Side-chain replacements in a minibinder against an archaeal RNase III domain

The target was an RNase III domain-containing protein from a Candidatus Bathyarchaeota archaeon, and the binder was a helical miniprotein of 93 residues.

Target sequence: MKIRKQIKIRDITITKHLALFGDSIVNFIYSCAWTYLSKKPYGFKVSSYKLARAISIAGLRSALPSGLTAHELANIYEALTAYVFLSGSMTVDEMIRILSSKWREINDKNDADIYSLAYLFKEICKKIRVNLS

Starting binder sequence: NEEAEAEFRRKLAEQRKKIQKVADSDDEDSDEELFELIVEYIELQFEHLIRLLEEEDEENSELLRKAFEKNGEQLLKNFSEKFEEEEEEEEEE

Folding the sequences together gives this model.
Amino acid sequence: MKIRKQIKIRDITITKHLALFGDSIVNFIYSCAWTYLSKKPYGFKVSSYKLARAISIAGLRSALPSGLTAHELANIYEALTAYVFLSGSMTVDEMIRILSSKWREINDKNDADIYSLAYLFKEICKKIRVNLS
Amino acid sequence: NEEAEAEFRRKLAEQRKKIQKVADSDDEDSDEELFELIVEYIELQFEHLIRLLEEEDEENSELLRKAFEKNGEQLLKNFSEKFEEEEEEEEEE
Repeated sequence: MKIRKQIKIRDITITKHLALFGDSIVNFIYSCAWTYLSKKPYGFKVSSYKLARAISIAGLRSALPSGLTAHELANIYEALTAYVFLSGSMTVDEMIRILSSKWREINDKNDADIYSLAYLFKEICKKIRVNLS
Repeated sequence: NEEAEAEFRRKLAEQRKKIQKVADSDDEDSDEELFELIVEYIELQFEHLIRLLEEEDEENSELLRKAFEKNGEQLLKNFSEKFEEEEEEEEEE
């Protein structure tokens, strides 16, 4: 089952353990960024729509297999986030600062959180050297 | 505090090595050990985040600490719930 549903990005195998963990880390990062900006505590679950749109806005859709659903794109976002976290390439404080700093910069735009998630995704891809050019 | 930053980086590197070793073992019974090691890894980073927050914004530090702790508790709760869910291949998400 796991192998038949696995999606690989530059030799990074998306496994049950990465998927299980990545969802939690993304929600944590997003919630902490919001809390820092608003000074109001709140716990969010980030929708698959937002993550899928973030990947598209980041301009990385062409680097991924065609025909992926929004759910599959969200899983990629989550898995890559878990990967940089577990590999030590990025820490949660770094990811929270990247997200909150971009979000503060563009907080007057519609979908500012989605554009900030896109910015964070670009930084994650740089850390794992996913080809953007 | 440079000593605290160096200690954090050292502990983080040591914990990552433990995680990698268990992840590479191919032992099916290692999933619970992996979960516990990942929880410890999260806790190390959370403690570091709180320390940085207190240094950056002492005036709002108590408010932000409580909020971040609540978010961290939710993270661990969600992670625990997903871990305790069946290892079955049927997923709704």

The site on the target was mostly helical. One stretch ran from H17 to Y36, taking in F21, F28 and C32, and led into a loop bearing K39 and P41. A second ran from F85 to I96 and included T91 and D93. All structures and binding outcomes here were computed, and none has been measured. Each trial made one replacement in the template, meaning the best design up to that point.

The first trial was E56->A, in the binder's second helix, where the glutamate formed a salt bridge with target R97. The change was predicted to be very harmful. No reliable bound arrangement emerged for the variant, so the cause is uncertain, although alanine has neither the reach nor the charge to pair with arginine.

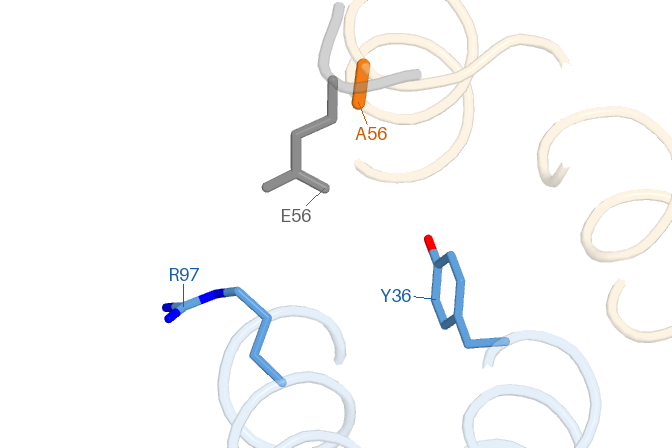
E56->A is shown near target Y36 and R97, with the old side chain in gray, the new one in orange and target residues in blue. The close-ups each come from a single predicted structure, whose polar contacts are dashed; a bond that most other predictions lack is treated as absent in the text.

In the first helix, F8->T replaced an aromatic ring that rested against target T91. This variant was expected to be a much weaker binder, and it could not be placed on the target with confidence. A short, polar threonine probably could not fill the space the ring had occupied.

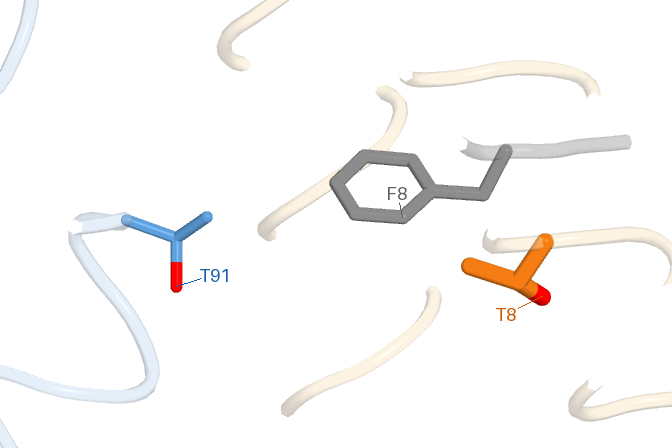
F8->T is shown beside target T91.

N71->D altered a third-helix asparagine that lay against target F28 and C32 and hydrogen-bonded to T35. The prediction was a far weaker binder, again with no dependable pose. Aspartate is almost the same shape as asparagine, so the likely problem was its charge, which is costly to bury against nonpolar groups.

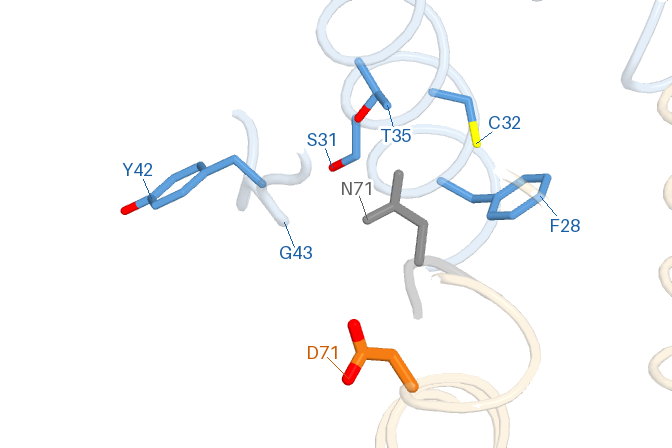
N71->D, overlaid on the template's pose, is shown with target F28, S31, C32 and T35.

D57->P changed a binder loop residue that only grazed target K39. It was predicted to be severely harmful, and the bound position became uncertain. So faint a contact hardly explains this; proline may have forced an unsuitable backbone shape on the loop.

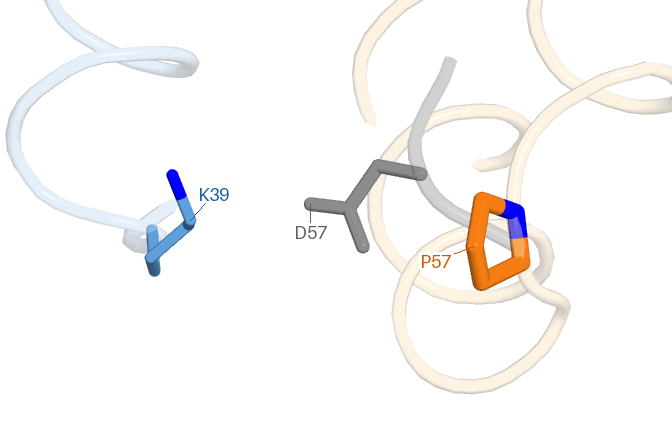
D57->P, overlaid on the template's pose, is shown near target K39.

In the same loop, N60->D replaced an asparagine lying against target K39. The variant was expected to be a stronger binder and became the template. The aspartate kept the contact and added a salt bridge to the lysine, a plausible source of the gain. The binder also shifted, so that its E56 hydrogen-bonded to target Y36 and its R16 left target L86.

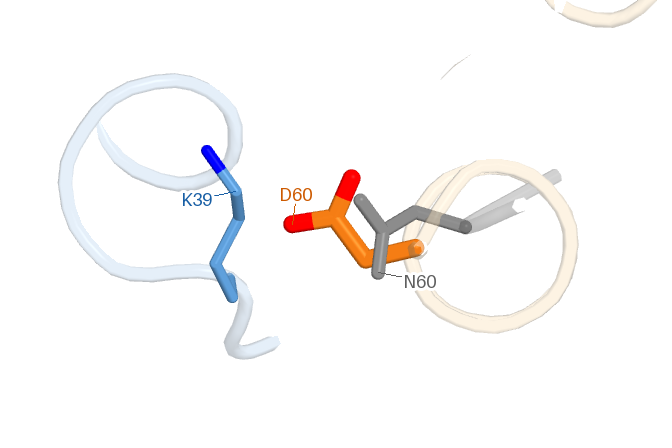
N60->D is shown with target K39.

The next trial, N78->D, concerned a third-helix residue that just brushed target S24. It was predicted to be helpful and was carried forward alongside D60. The aspartate made only marginal contact with target S24 and K45. Attraction to that lysine may have contributed, but the contacts do not establish a reason.

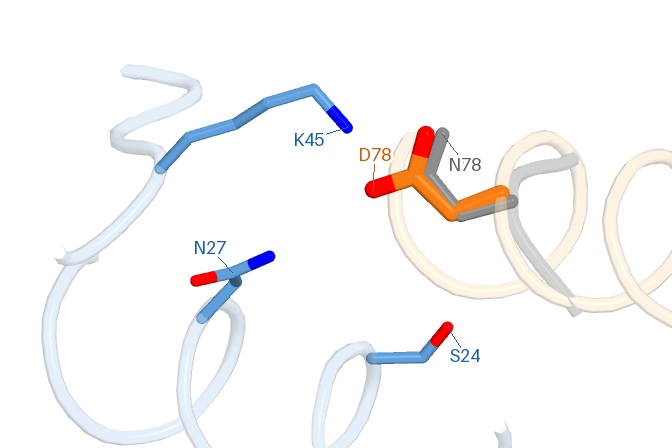
N78->D is shown with target S24, N27 and K45.

Binder L64, in the third helix, nestled against target T35, Y36 and K39. With L64->D, the design was expected to be a far weaker binder. The aspartate scarcely reached T35 and K39, and the pose moved, separating binder L49, L53 and F68 from target I96, Y36 and T35, respectively. Despite the nearby lysine, this position appeared to need nonpolar bulk more than an opposite charge.

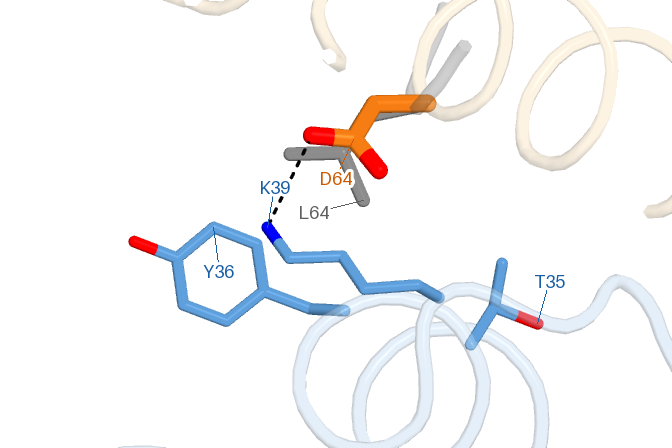
L64->D is shown with target T35, Y36 and K39.

F46->M exchanged a second-helix ring that leaned on target F28. The replacement was predicted to be harmless but brought no clear gain, so the template stayed. Methionine still lay against F28, suggesting that a pairing of two aromatic rings was unnecessary here.

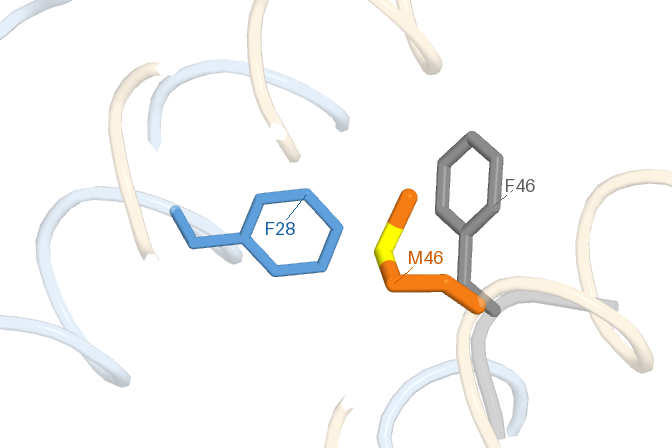
F46->M is shown beside target F28.

D60->W returned to the binder loop, where aspartate was paired with target K39. A much weaker binder was predicted. Tryptophan still touched the lysine but could form no salt bridge, and binder F8, F68 and N71 lost contacts with target T91, Y36 and C32, respectively. Both the missing charge and the added bulk may have mattered.

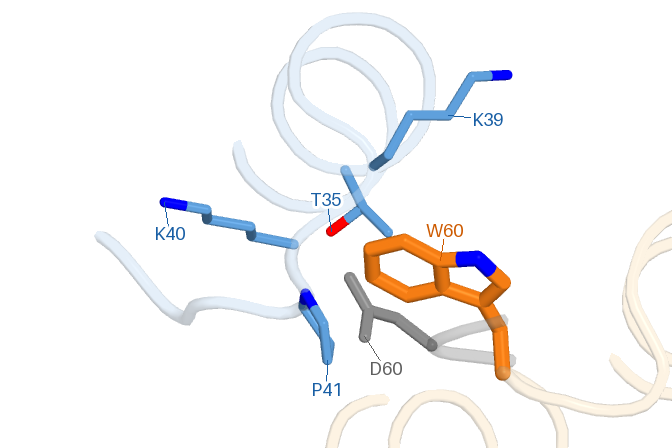
D60->W, with the template overlaid on the new pose, is shown with target T35, K39, K40 and P41.

L49->V shortened a second-helix leucine that touched target F28, D93 and I96. This was predicted to be very harmful. Valine retained only D93, and a new contact between binder L63 and target P41 did not compensate. Valine was evidently too short to span the two hydrophobic partners.

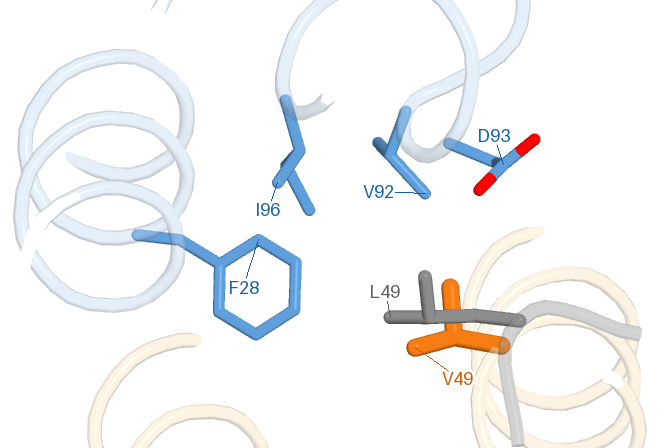
L49->V is shown with target F28, V92, D93 and I96.

One turn along, L53->M replaced a leucine set against target Y36. The variant was expected to bind about as well as the template and was not kept. Methionine only skimmed Y36, while binder I42 and L75 lost contact with target F21 and I25. The interface seemed to tolerate this modest loosening.

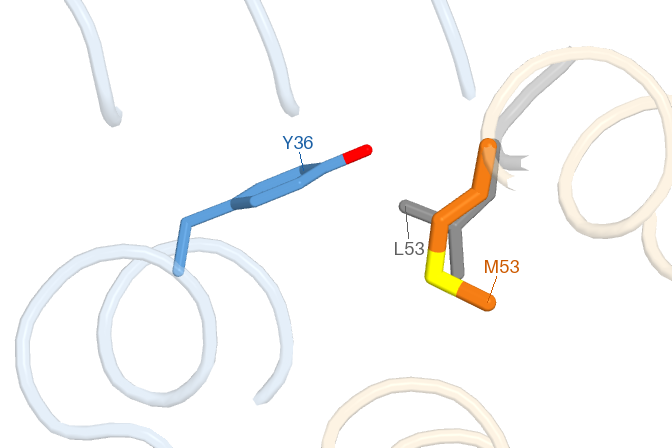
L53->M is shown beside target Y36.

F46->E put an acid in place of the binder ring adjoining target F28. This was predicted to be harmless, with no clear benefit, and phenylalanine remained. Glutamate hardly met F28. Taken with the methionine result, this suggests that the contact contributed little, however convincing it looked in the structure.

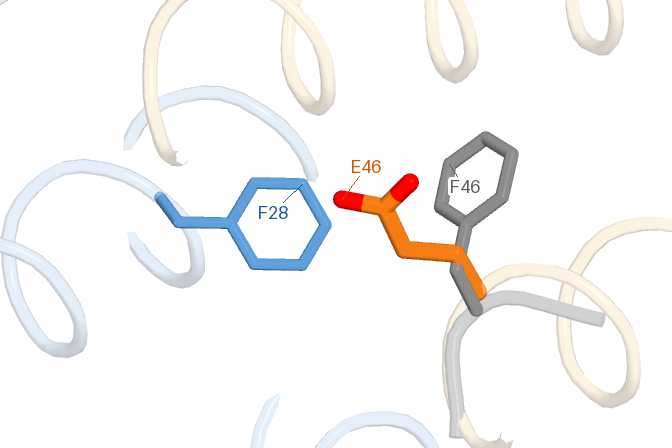
F46->E is shown beside target F28.

Also in the second helix, L52->E replaced a leucine resting on target D93. The design was expected to be a weaker binder. The new carboxylate sat close to that of D93, so repulsion between like charges was the likely cause.

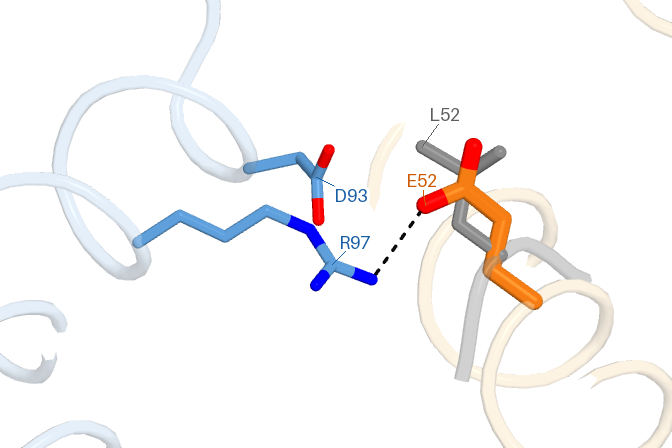
L52->E is shown with target D93 and R97.

E86->A trimmed a third-helix glutamate that touched and hydrogen-bonded to target H17. Predicted binding was essentially unchanged, and the template was retained. Alanine lost the bond and most of the contact. A polar pairing near the edge of a site may be worth little, since water can satisfy both partners.

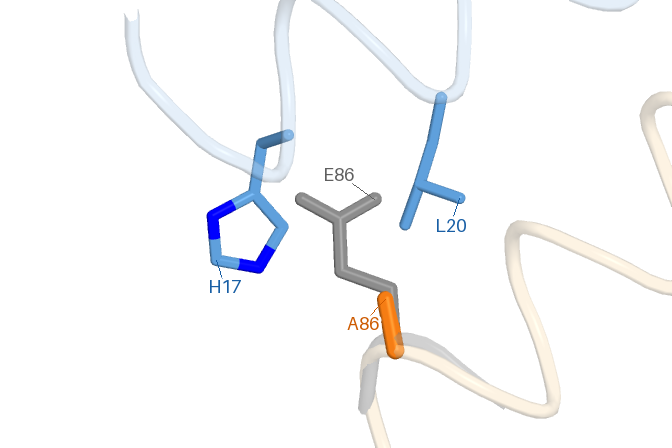
E86->A is shown with target H17 and L20.

L49->Y enlarged the binder leucine that lay among target F28, D93 and I96. It was predicted to be strongly harmful. Tyrosine kept D93 and I96 but missed F28, and the binder shifted, bringing its E90 against target K2. Both valine and tyrosine had lost F28, which points to a need for a side chain of leucine's size and shape.

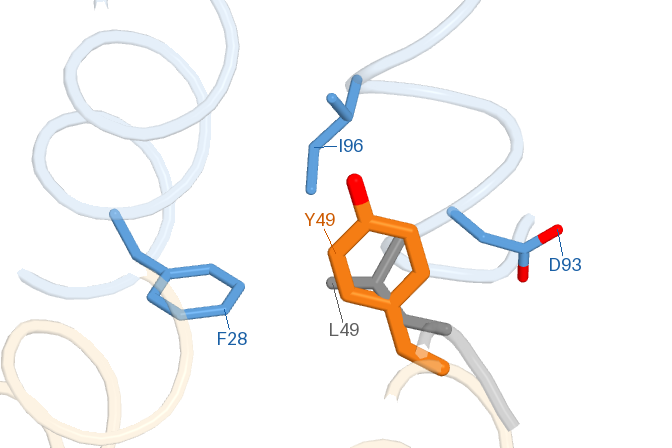
L49->Y is shown with target F28, D93 and I96.

Near the end of the third helix, E89->P replaced a glutamate that formed a salt bridge with target K16 in this template. The change was predicted to be neutral and was not adopted. Proline made only a glancing contact with K16. The bridge was apparently dispensable, and any distortion so near the binder's terminus may have had little reach.

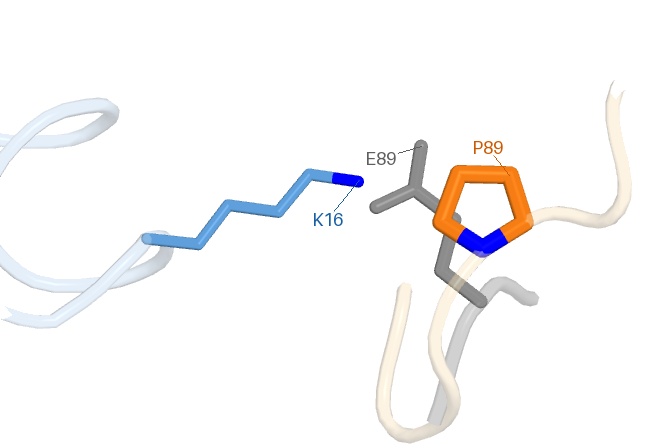
E89->P is shown near target K16.

N71->L revisited the binder asparagine, which by then lay against target F28, S31 and C32 without its earlier hydrogen bond to T35. The variant was expected to be a stronger binder and became the template. Leucine touched the same residues and probably suited their largely nonpolar surface better, consistent with the poor result for aspartate. Elsewhere, binder L63 gained target P41 and binder K82 hydrogen-bonded to the backbone of target L20, while binder F68 left Y36.

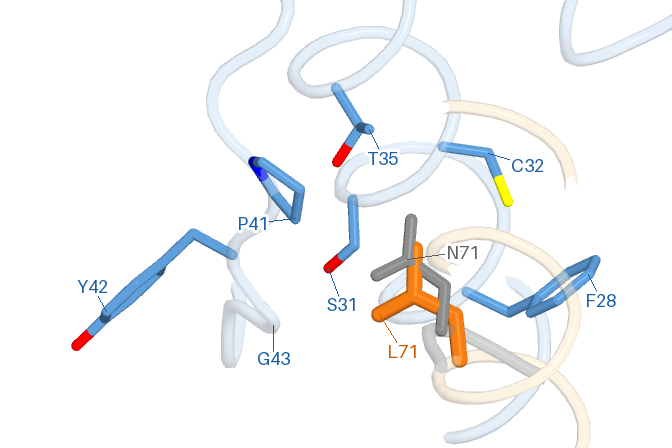
N71->L is shown with target F28, S31, C32 and T35.

F8->M tried a flexible nonpolar chain in place of the binder ring on target T91. A weaker binder was predicted. Methionine held no consistent target contact, and binder E56, L63 and K82 lost their links to target Y36, P41 and the L20 backbone. New contacts, including a restored salt bridge from binder D60 to target K39, did not offset this. As with threonine, the ring's bulk and rigidity seemed to be missed.

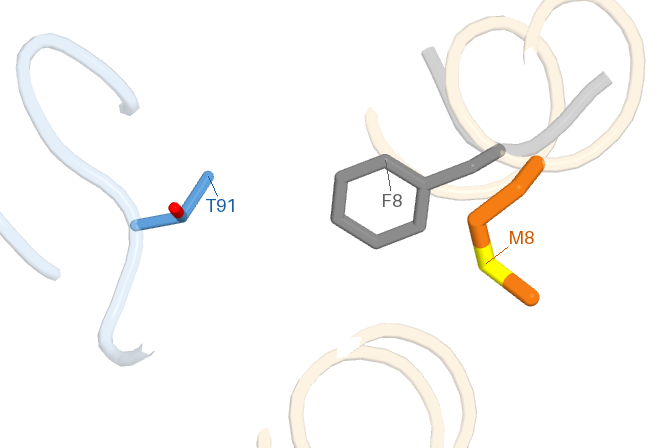
F8->M is shown near target T91.

F68->L reduced a third-helix ring that covered target C32 and T35. The replacement was predicted to be harmful. Leucine reached only C32, and although the salt bridge from binder D60 to target K39 reappeared, binder L53 and E56 lost Y36 and binder L63 lost P41. The larger ring probably helped seat this end of the interface.

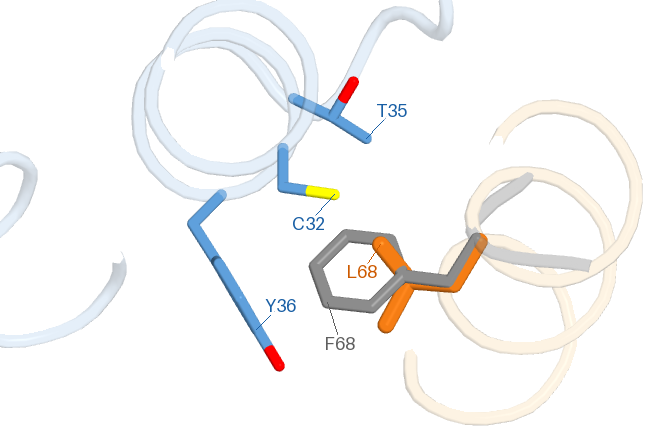
F68->L is shown with target C32, T35 and Y36.

The best design overall was N60->D/N78->D/N71->L. It was expected to be a much stronger binder than the starting design, and its interface was modelled with confidence. Its D60 touched target K39 without the salt bridge, so that pairing was not a constant feature.

Final binder sequence: NEEAEAEFRRKLAEQRKKIQKVADSDDEDSDEELFELIVEYIELQFEHLIRLLEEEDEEDSELLRKAFEKLGEQLLKDFSEKFEEEEEEEEEE

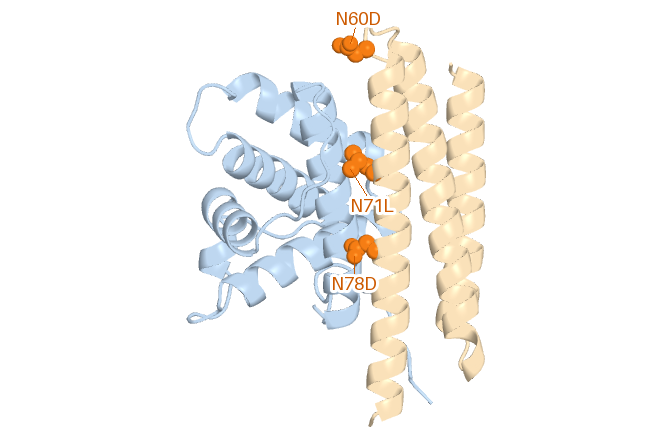
The final complex is shown with the target in pale blue, the binder in pale orange and the side chains that differ from the start as orange spheres.

The predictions favor a well-fitted nonpolar core on this target. That means binder leucines at 49 against target F28 and I96, at 64 against T35 and Y36, and at 71 against F28 and C32, with phenylalanines at 8 on T91 and at 68 on C32 and T35. Binder I38, I42 and F79 also covered target F21, and binder Y41 and Q45 hydrogen-bonded to the target backbone, but these were never varied.

Around that core, the predictions favor aspartate at binder 60 and 78, near target K39 and K45, and keeping binder E56 and D57. Binder positions 46, 53, 86 and 89 tolerated the replacements tried. The predictions argue against acids at binder 64 and 71 or at 52 beside target D93, against proline at 57 or tryptophan at 60, and against shrinking the side chains at 8 and 68 or resizing the one at 49.